# Recognition of a DUF4488 protein by a helical minibinder

A tryptophan sits in a loop of the target, a DUF4488 domain-containing protein from Bacteroidota. Its indole ring is the landmark of a site that mixes aromatic, polar and charged side chains.

Target sequence: MKNFIFISLLTLLTLSSQGQIQNNSALPKPIEGQFENPIYKLFPTENYWTFIKLDTRNGKMSQVHFTISEEGYEGELILNSDSLVLTSEEVNGRFTLYPTKNMYNFILLDQINGRTYQVQWNSEKEKRFVSRIY

Starting 64-residue minibinder: MSYEEQIEDHEVFKLFQEEFAKLKTPEEGEELYEKFKKKYPNNKDVLKQVYKSQMLFVFGKEVD

Folding the sequences together gives this model.
């Protein structure tokens, strides 16, 4: 009985110490969102209230809209719900986005096979698309 | 019409957003849109798109 309680107390102390050590690593805290191969990335648009969220594994995308007013719209809307690769071919960081000079258009790049896609975001659903550039 | 007054779509988009950010009411947004349509008649498509997005995101108002 005493040995079981002693082991449990020692486990709690080590968990607390390891959690504290992990939070206070010897290096300065890494910059948040600086994963070497992130799964998701946010890309700004020229619209003050809109980012594009990219699943870098497969090219799925959503529009992230935010507001700072009580009556404004805030939400995440589908831009591309289809994977552009097979699940077995997903790789963190496989896809990335490049802005164009047009406020609504981006180029999506498959960084493994070099395929490019035109991406058009819009507040109007019927004006959204993703299409391969041959 | 004066060709010296032509302006690119991205410039009109930027200018409209800058002015829209100063507004307090959706009625002011409608007034700004009418003003920009008259001043920039060659950029109507981009104006309509940015107007719709700004009215929605800032004031929660869907417009035609």
């Amino acid at each position: 009985m005493k040995n079981f309680i002693f082991i449990s107390l020692l486990t709690l102390l080590t968990l607390s110490s390891q959690g504290q050590i992990q939070n206070n690593s010897a290096l300065p805290k890494p910059i948040e969102g600086q994963f070497e191969n992130p799964i998701y990335k946010l890309f700004p648009t020229e619209n003050y209230w809109t980012f594009i969220k990219l699943d870098t594994r497969n090219g799925k995308m959503s529009q992230v809209h935010f507001t700072i007013s009580e009556e404004g719209y805030e939400g995440e809307l589908i831009l591309n719900s289809d994977s552009l690769v097979l699940t077995s071919e997903e790789v963190n960081g496989r896809f990335t986005l490049y802005p164009t000079k047009n406020m609504y258009n981006f180029i999506l790049l498959d960084q493994i096979n070099g395929r490019t896609y035109q991406v058009q975001w819009n507040s109007e659903k019927e004006k959204r698309f993703v299409s391969r550039i041959y | 019409m004066s060709y010296e007054e032509q302006i690119e779509d991205h410039e009109v988009f930027k200018l409209f957003q800058e002015e829209f950010a100063k507004l307090k009411t959706p009625e002011e947004g409608e007034e700004l849109y009418e003003k920009f349509k008259k001043k920039y008649p060659n950029n109507k498509d981009v104006l309509k798109q940015v107007y719709k997005s700004q009215m929605l995101f800032v004031f929660g108002k869907e417009v035609d």

Every structure and binding effect described here was predicted by computation, not measured.

Initially, binder helix 1 lay against target Glu46, Asn47, Tyr48, Met103 and Tyr104, while helix 3 reached the tryptophan, Trp49, along with target Tyr73 and Glu124. Each variant was made from, and compared with, the best design so far, called the reference. All replacements were in the binder.

## 1. Gln17→Asn and Leu56→Phe

Gln17→Asn with Leu56→Phe was predicted to be severely damaging. In the reference, binder Gln17 hydrogen-bonded to the backbone of target Glu46 and Tyr48, and binder Leu56 rested on target Tyr73. The shorter asparagine may have lacked reach, but the variant yielded no reliable complex to inspect.

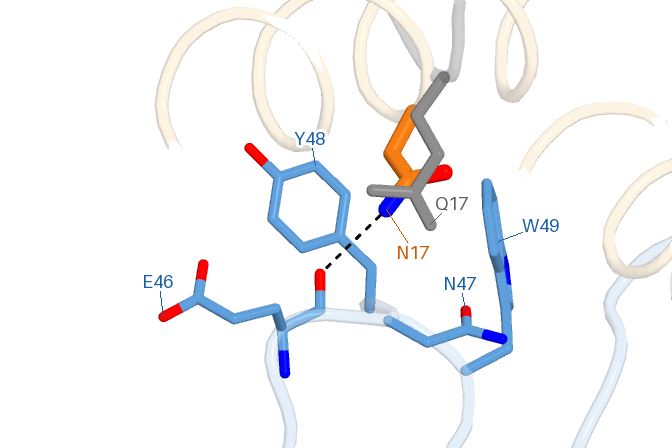
Gln17→Asn, with the old side chain gray, the new one orange, and target Glu46, Asn47, Tyr48 and Trp49 blue. Each close-up shows one of several predicted models, with close polar atoms joined by dashes; the text counts only contacts that most of the models share.

## 2. Ile7→Glu and His10→Met

With Ile7→Glu and His10→Met in helix 1, predicted affinity increased, and both were carried forward. Position 7 made no lasting contact before or after. Binder His10 had only grazed the target, whereas methionine settled against target Glu46 and Met103. Its flexible, nonpolar chain plausibly fitted better, although neither replacement was tested alone.

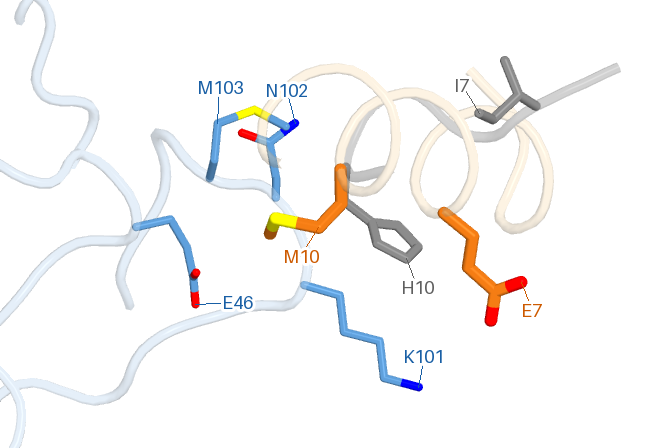
His10→Met and Ile7→Glu, with target Glu46, Lys101 and Met103.

## 3. Gln17→Trp and Lys52→His

The variant carrying Gln17→Trp and Lys52→His ranked far worse and could not be placed with confidence. Tryptophan probably could not reproduce the glutamine's backbone hydrogen bonds, while mostly neutral histidine was an unlikely substitute in the lysine's salt bridge to target Glu124.

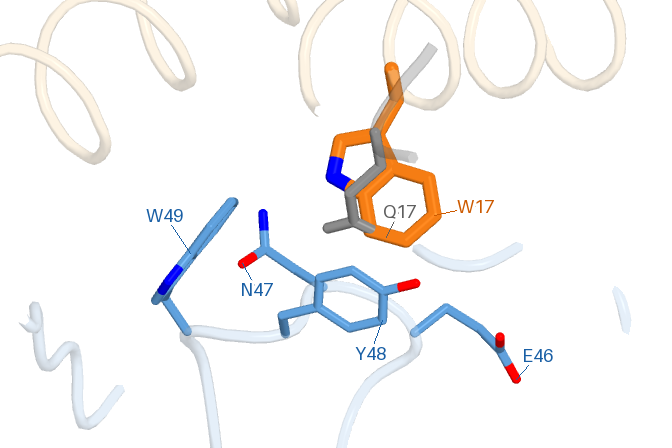
Gln17→Trp beside target Glu46, Tyr48 and Trp49.

## 4. Leu56→Tyr and Gly60→Asp

Leu56→Tyr and Gly60→Asp were expected to reduce affinity sharply. The original residues had formed main-chain hydrogen bonds with target Tyr73 and Glu71, respectively. Aspartate might have strained the binder loop or repelled that glutamate, but no dependable binding mode emerged.

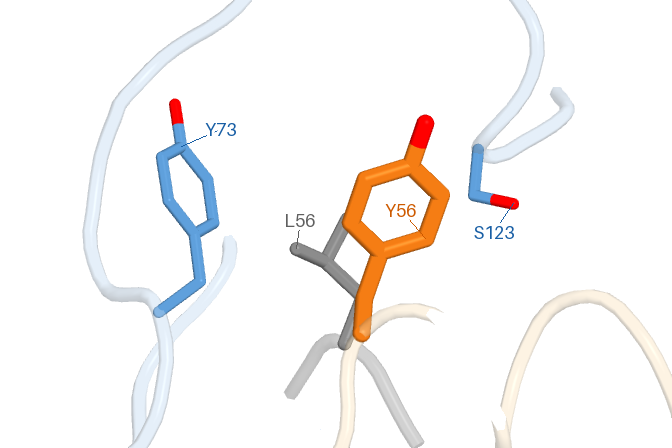
Leu56→Tyr laid onto the reference pose, near target Tyr73 and Ser123.

## 5. Gln17→His and Lys52→Tyr

Combining Gln17→His with Lys52→Tyr greatly decreased predicted affinity and left the binder's placement uncertain. The pair removed the amide that bonded to the target backbone and the positive charge facing target Glu124. Either loss could have been responsible.

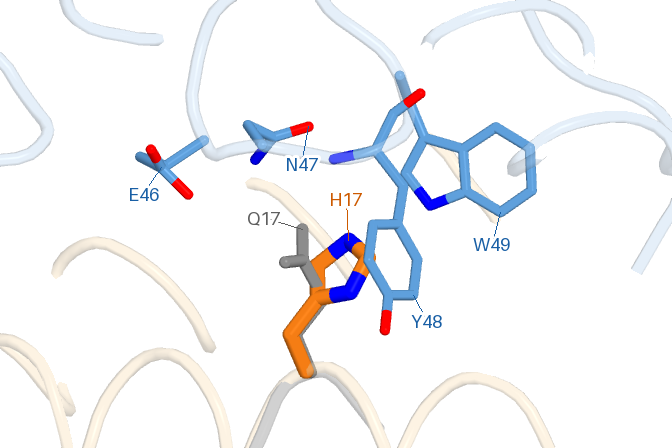
Gln17→His superimposed on the reference pose, beside target Glu46 and Tyr48.

## 6. Phe13→Leu and Phe59→Leu

Phe13→Leu together with Phe59→Leu was predicted to be highly damaging. Binder Phe13 had nestled against target Glu46, Asn47 and Met103, while binder Phe59 hardly met the target. Losing the first ring therefore seemed the likelier cause, though no trustworthy complex was available to support this.

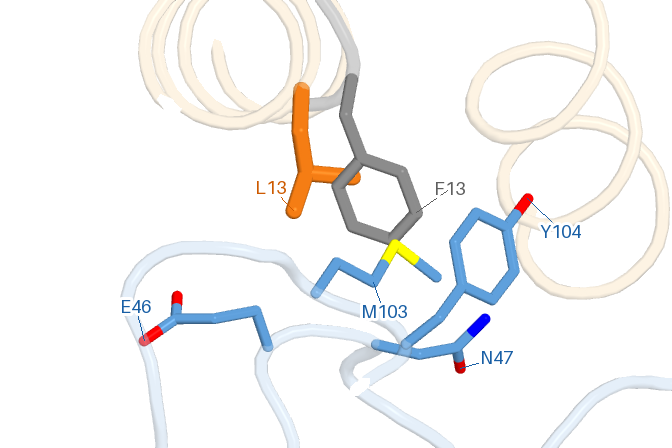
Phe13→Leu among target Glu46, Asn47, Met103 and Tyr104.

## 7. Met10→Gln and Leu56→Phe

Met10→Gln and Leu56→Phe produced a much worse ranking. Glutamine gave up the methionine's packing against target Glu46 and Met103, turning instead to target Lys101 and its backbone. Phenylalanine preserved the leucine's contacts with target Tyr73, so the altered packing at position 10 was the more apparent suspect.

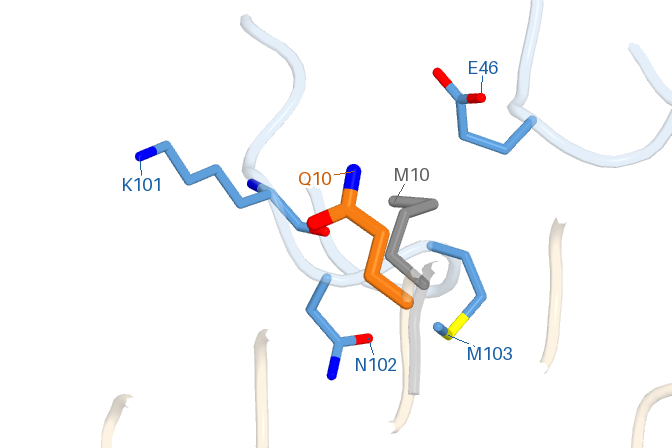
Met10→Gln near target Glu46, Lys101 and Met103.

## 8. Ser53→Asp and Leu56→Phe

Ser53→Asp with Leu56→Phe, both in helix 3, was predicted to be advantageous, and this variant became the reference. Serine had hydrogen-bonded to target Asn47; aspartate instead engaged target Tyr104 and Ser123, whose hydroxyl groups are natural partners for a carboxylate. Binder Gln49 also gained hydrogen bonds to target Glu124 and Lys127. Contacts at position 56 were unchanged, which suggested, without proving, that the aspartate mattered more.

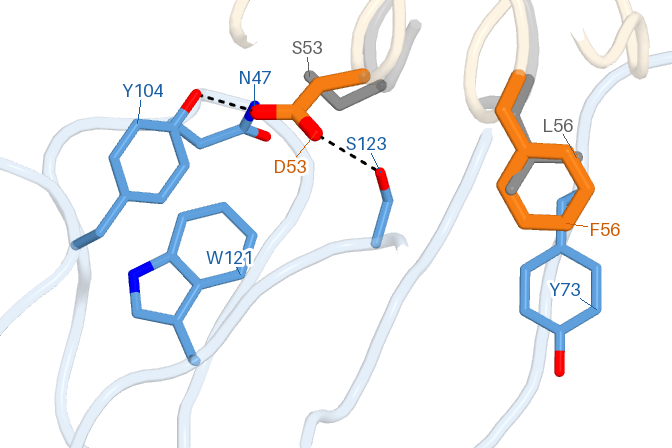
Ser53→Asp and Leu56→Phe, with target Asn47, Tyr73, Tyr104 and Ser123.

## 9. Met10→Ala and Gln17→Glu

Predicted affinity decreased with Met10→Ala and Gln17→Glu. Alanine scarcely reached target Met103. Glutamate kept the backbone hydrogen bond to target Tyr48 but lost that to Glu46, presumably because a carboxylate, unlike an amide, has no hydrogen to donate. Binder Lys14 also lost its salt bridge to target Glu46.

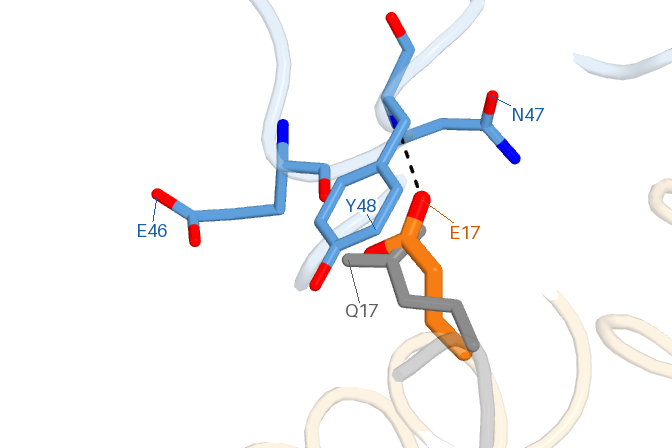
Gln17→Glu beside target Glu46, Asn47 and Tyr48.

## 10. Met10→Phe and Gln17→Gly

Met10→Phe plus Gln17→Gly was expected to reduce affinity substantially. Phenylalanine still lay against target Glu46 and Met103, but glycine, lacking a side chain, surrendered the glutamine's hydrogen bonds. New contacts from binder Glu18 and Ala21 to target Tyr48 apparently did not compensate, and glycine may also have loosened helix 1.

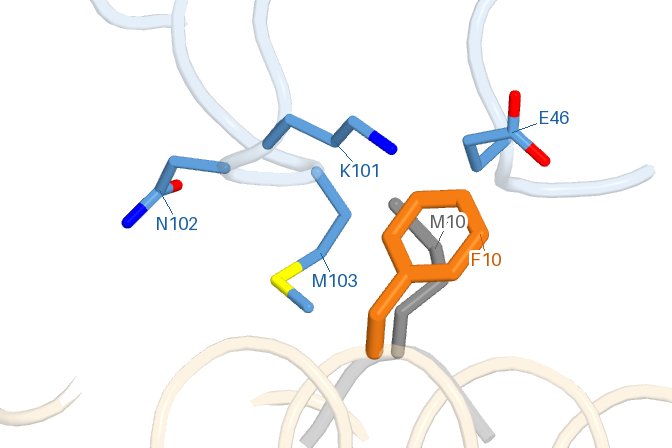
Met10→Phe near target Glu46, Lys101 and Met103.

## 11. Val50→Ser and Gln54→Phe

Val50→Ser and Gln54→Phe were expected to enhance affinity, and both entered the reference. Position 50 remained at the fringe of target Tyr104. Position 54 traded a hydrogen bond to target Trp49 for packing against it, and binder Gln17 and Ala21 also closed in on that tryptophan. Covering the broad indole plausibly outweighed some contacts lost by binder Phe13 and Phe57, though a contribution from the serine could not be excluded.

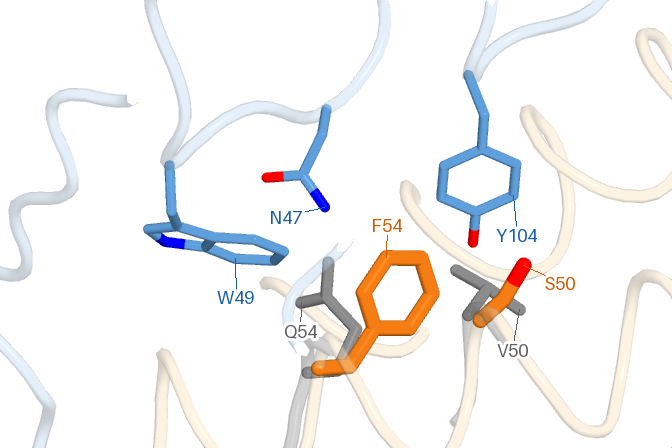
Gln54→Phe and Val50→Ser, with target Asn47, Trp49 and Tyr104.

## 12. Phe13→Met and Phe56→Ile

With Phe13→Met and Phe56→Ile, the design ranked far worse. Isoleucine still met target Tyr73, but methionine lost the ring's contacts with target Glu46 and Asn47. Binder Met10 and Val46 also parted from target Met103, suggesting that the ring at position 13 had helped organize its neighbours.

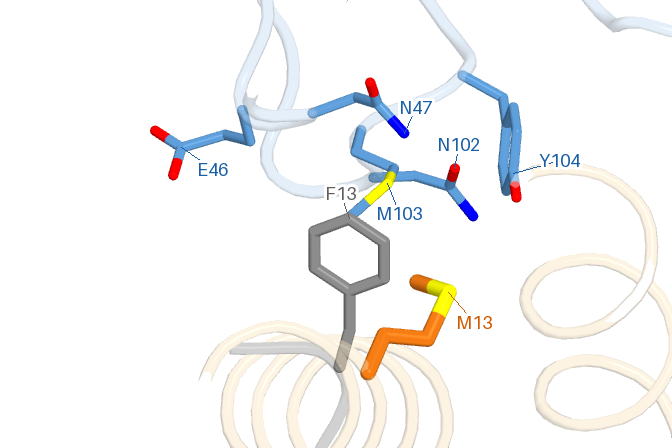
Phe13→Met among target Glu46, Asn47 and Met103.

## 13. Phe54→Trp and Phe57→Leu

Phe54→Trp with Phe57→Leu was predicted to be tolerated, ranking about level with the reference, which was retained. The new tryptophan still covered target Trp49. Leucine lost target Asn47, Trp121 and Ser123, but kept the packing against Trp49 and His65 and the main-chain bond to Tyr73. Both positions seemed to allow some latitude in hydrophobic shape.

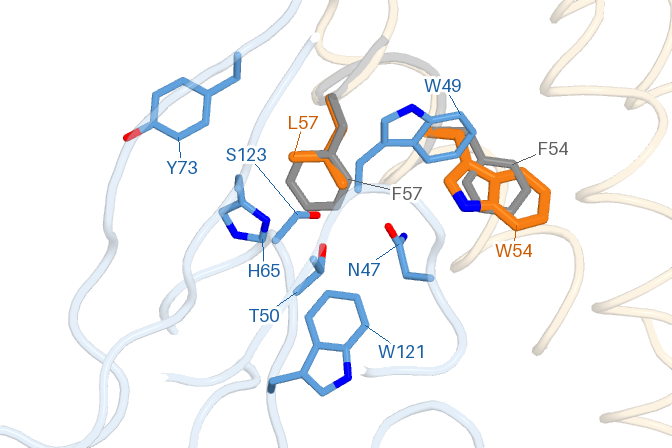
Phe57→Leu and Phe54→Trp, with target Trp49, His65, Tyr73 and Trp121.

## 14. Gln49→His and Val58→Ile

Gln49→His and Val58→Ile brought a steep decrease in predicted affinity. Isoleucine reproduced the valine's contacts with target Trp49 and Ser69. Histidine stayed against target Tyr104 but lost the glutamine's hydrogen bonds to target Asn122, Glu124 and Lys127, perhaps because a rigid ring could not follow the flexible amide's geometry.

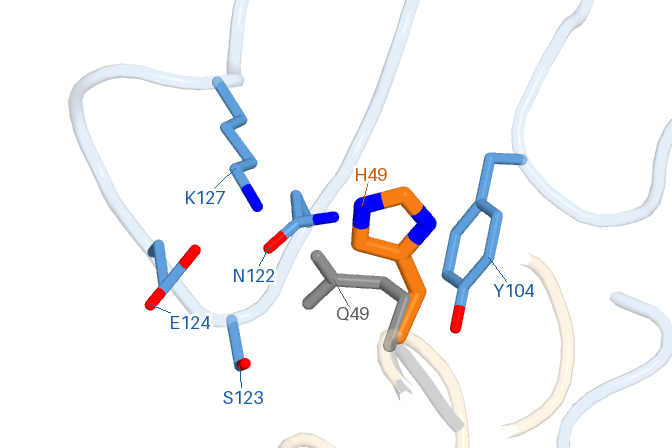
Gln49→His facing target Tyr104, Asn122, Glu124 and Lys127.

## 15. Gln17→Arg and Asp53→Ala

Pairing Gln17→Arg with Asp53→Ala was predicted to be very damaging. Arginine formed a salt bridge with target Glu46, but binder Lys14 lost its own, and position 17 no longer touched target Asn47 or Trp49. Alanine abandoned the hydrogen bonds to target Tyr104 and Ser123. An exchange of salt bridges probably offered little to offset these losses.

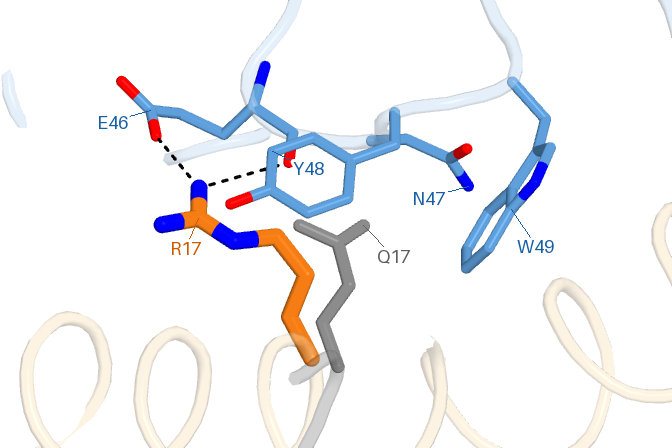
Gln17→Arg beside target Glu46, Asn47, Tyr48 and Trp49.

## 16. Met10→Arg and Phe13→Val

The Met10→Arg and Phe13→Val variant ranked worse. Arginine paired with target Glu46 but left Met103 and brought its positive charge near target Lys101. The small valine reached only target Met103. Repulsion and thinner packing may together have outweighed the new ion pair.

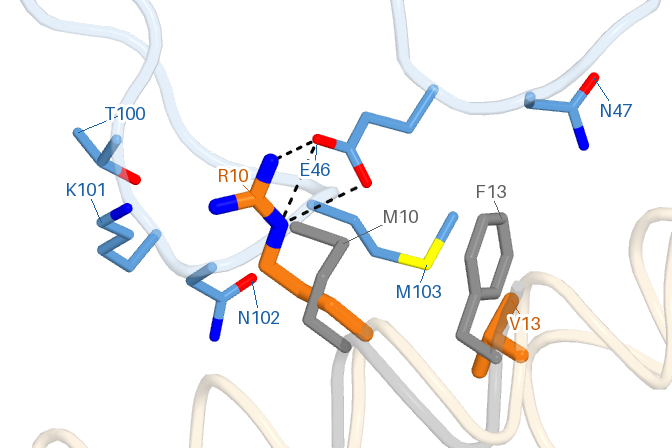
Met10→Arg and Phe13→Val, with target Glu46, Asn47, Lys101 and Met103.

## 17. Gln49→Leu and Phe59→Tyr

Gln49→Leu with Phe59→Tyr was expected to reduce affinity greatly, and gave no convincing bound arrangement. Binder Phe59 had merely brushed target Glu71 and Gly72. The likelier difficulty was that leucine had no polar group to offer target Asn122, Glu124 and Lys127.

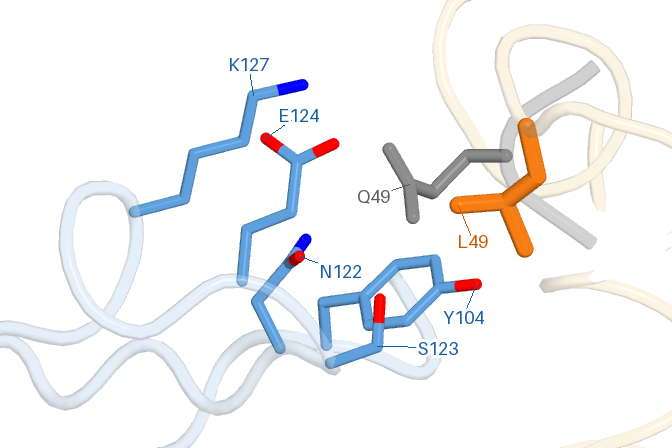
Gln49→Leu facing target Tyr104, Asn122, Glu124 and Lys127.

## What the target asks of a binder

The best design was variant 11, which carried Ile7→Glu, His10→Met, Val50→Ser, Ser53→Asp, Gln54→Phe and Leu56→Phe. It ranked far better than the start, and its interface was predicted with confidence.

Final sequence: MSYEEQEEDMEVFKLFQEEFAKLKTPEEGEELYEKFKKKYPNNKDVLKQSYKDFMFFVFGKEVD

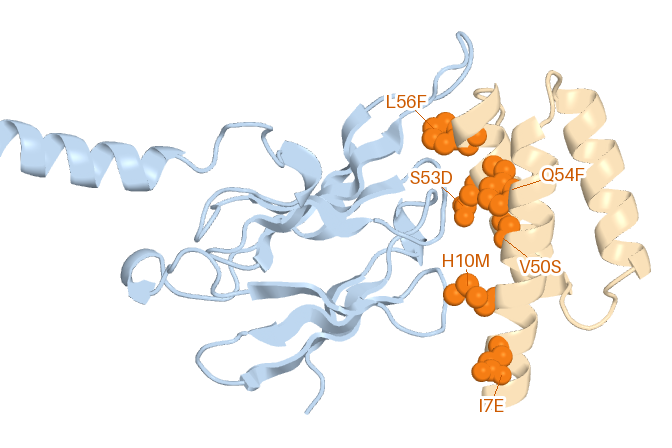
The final complex, with the target pale blue, the binder pale orange and the side chains that differ from the start as orange spheres.

On binder helix 1, the predictions favored methionine at 10 and phenylalanine at 13 against target Glu46 and Met103, with a glutamine amide at 17 to bond to the target backbone. Binder Glu7 and Lys14 complemented the charges of target Lys101 and Glu46 in the final model.

On helix 3, they favored an aromatic ring at 54 and hydrophobic residues at 57 and 58 around target Trp49, with a nonpolar side chain at 56 against target Tyr73. The polar patch formed by target Tyr104, Asn122, Ser123, Glu124 and Lys127 was best served by binder Gln49, Lys52 and Asp53. The main chain at binder positions 57, 58 and 60 fastened the adjoining target loop.

Because replacements came in pairs, individual effects remained inferences. Even so, the predictions disfavored every variant that removed the ring at binder position 13 or replaced the glutamine at 17 or 49, even with a close chemical relative.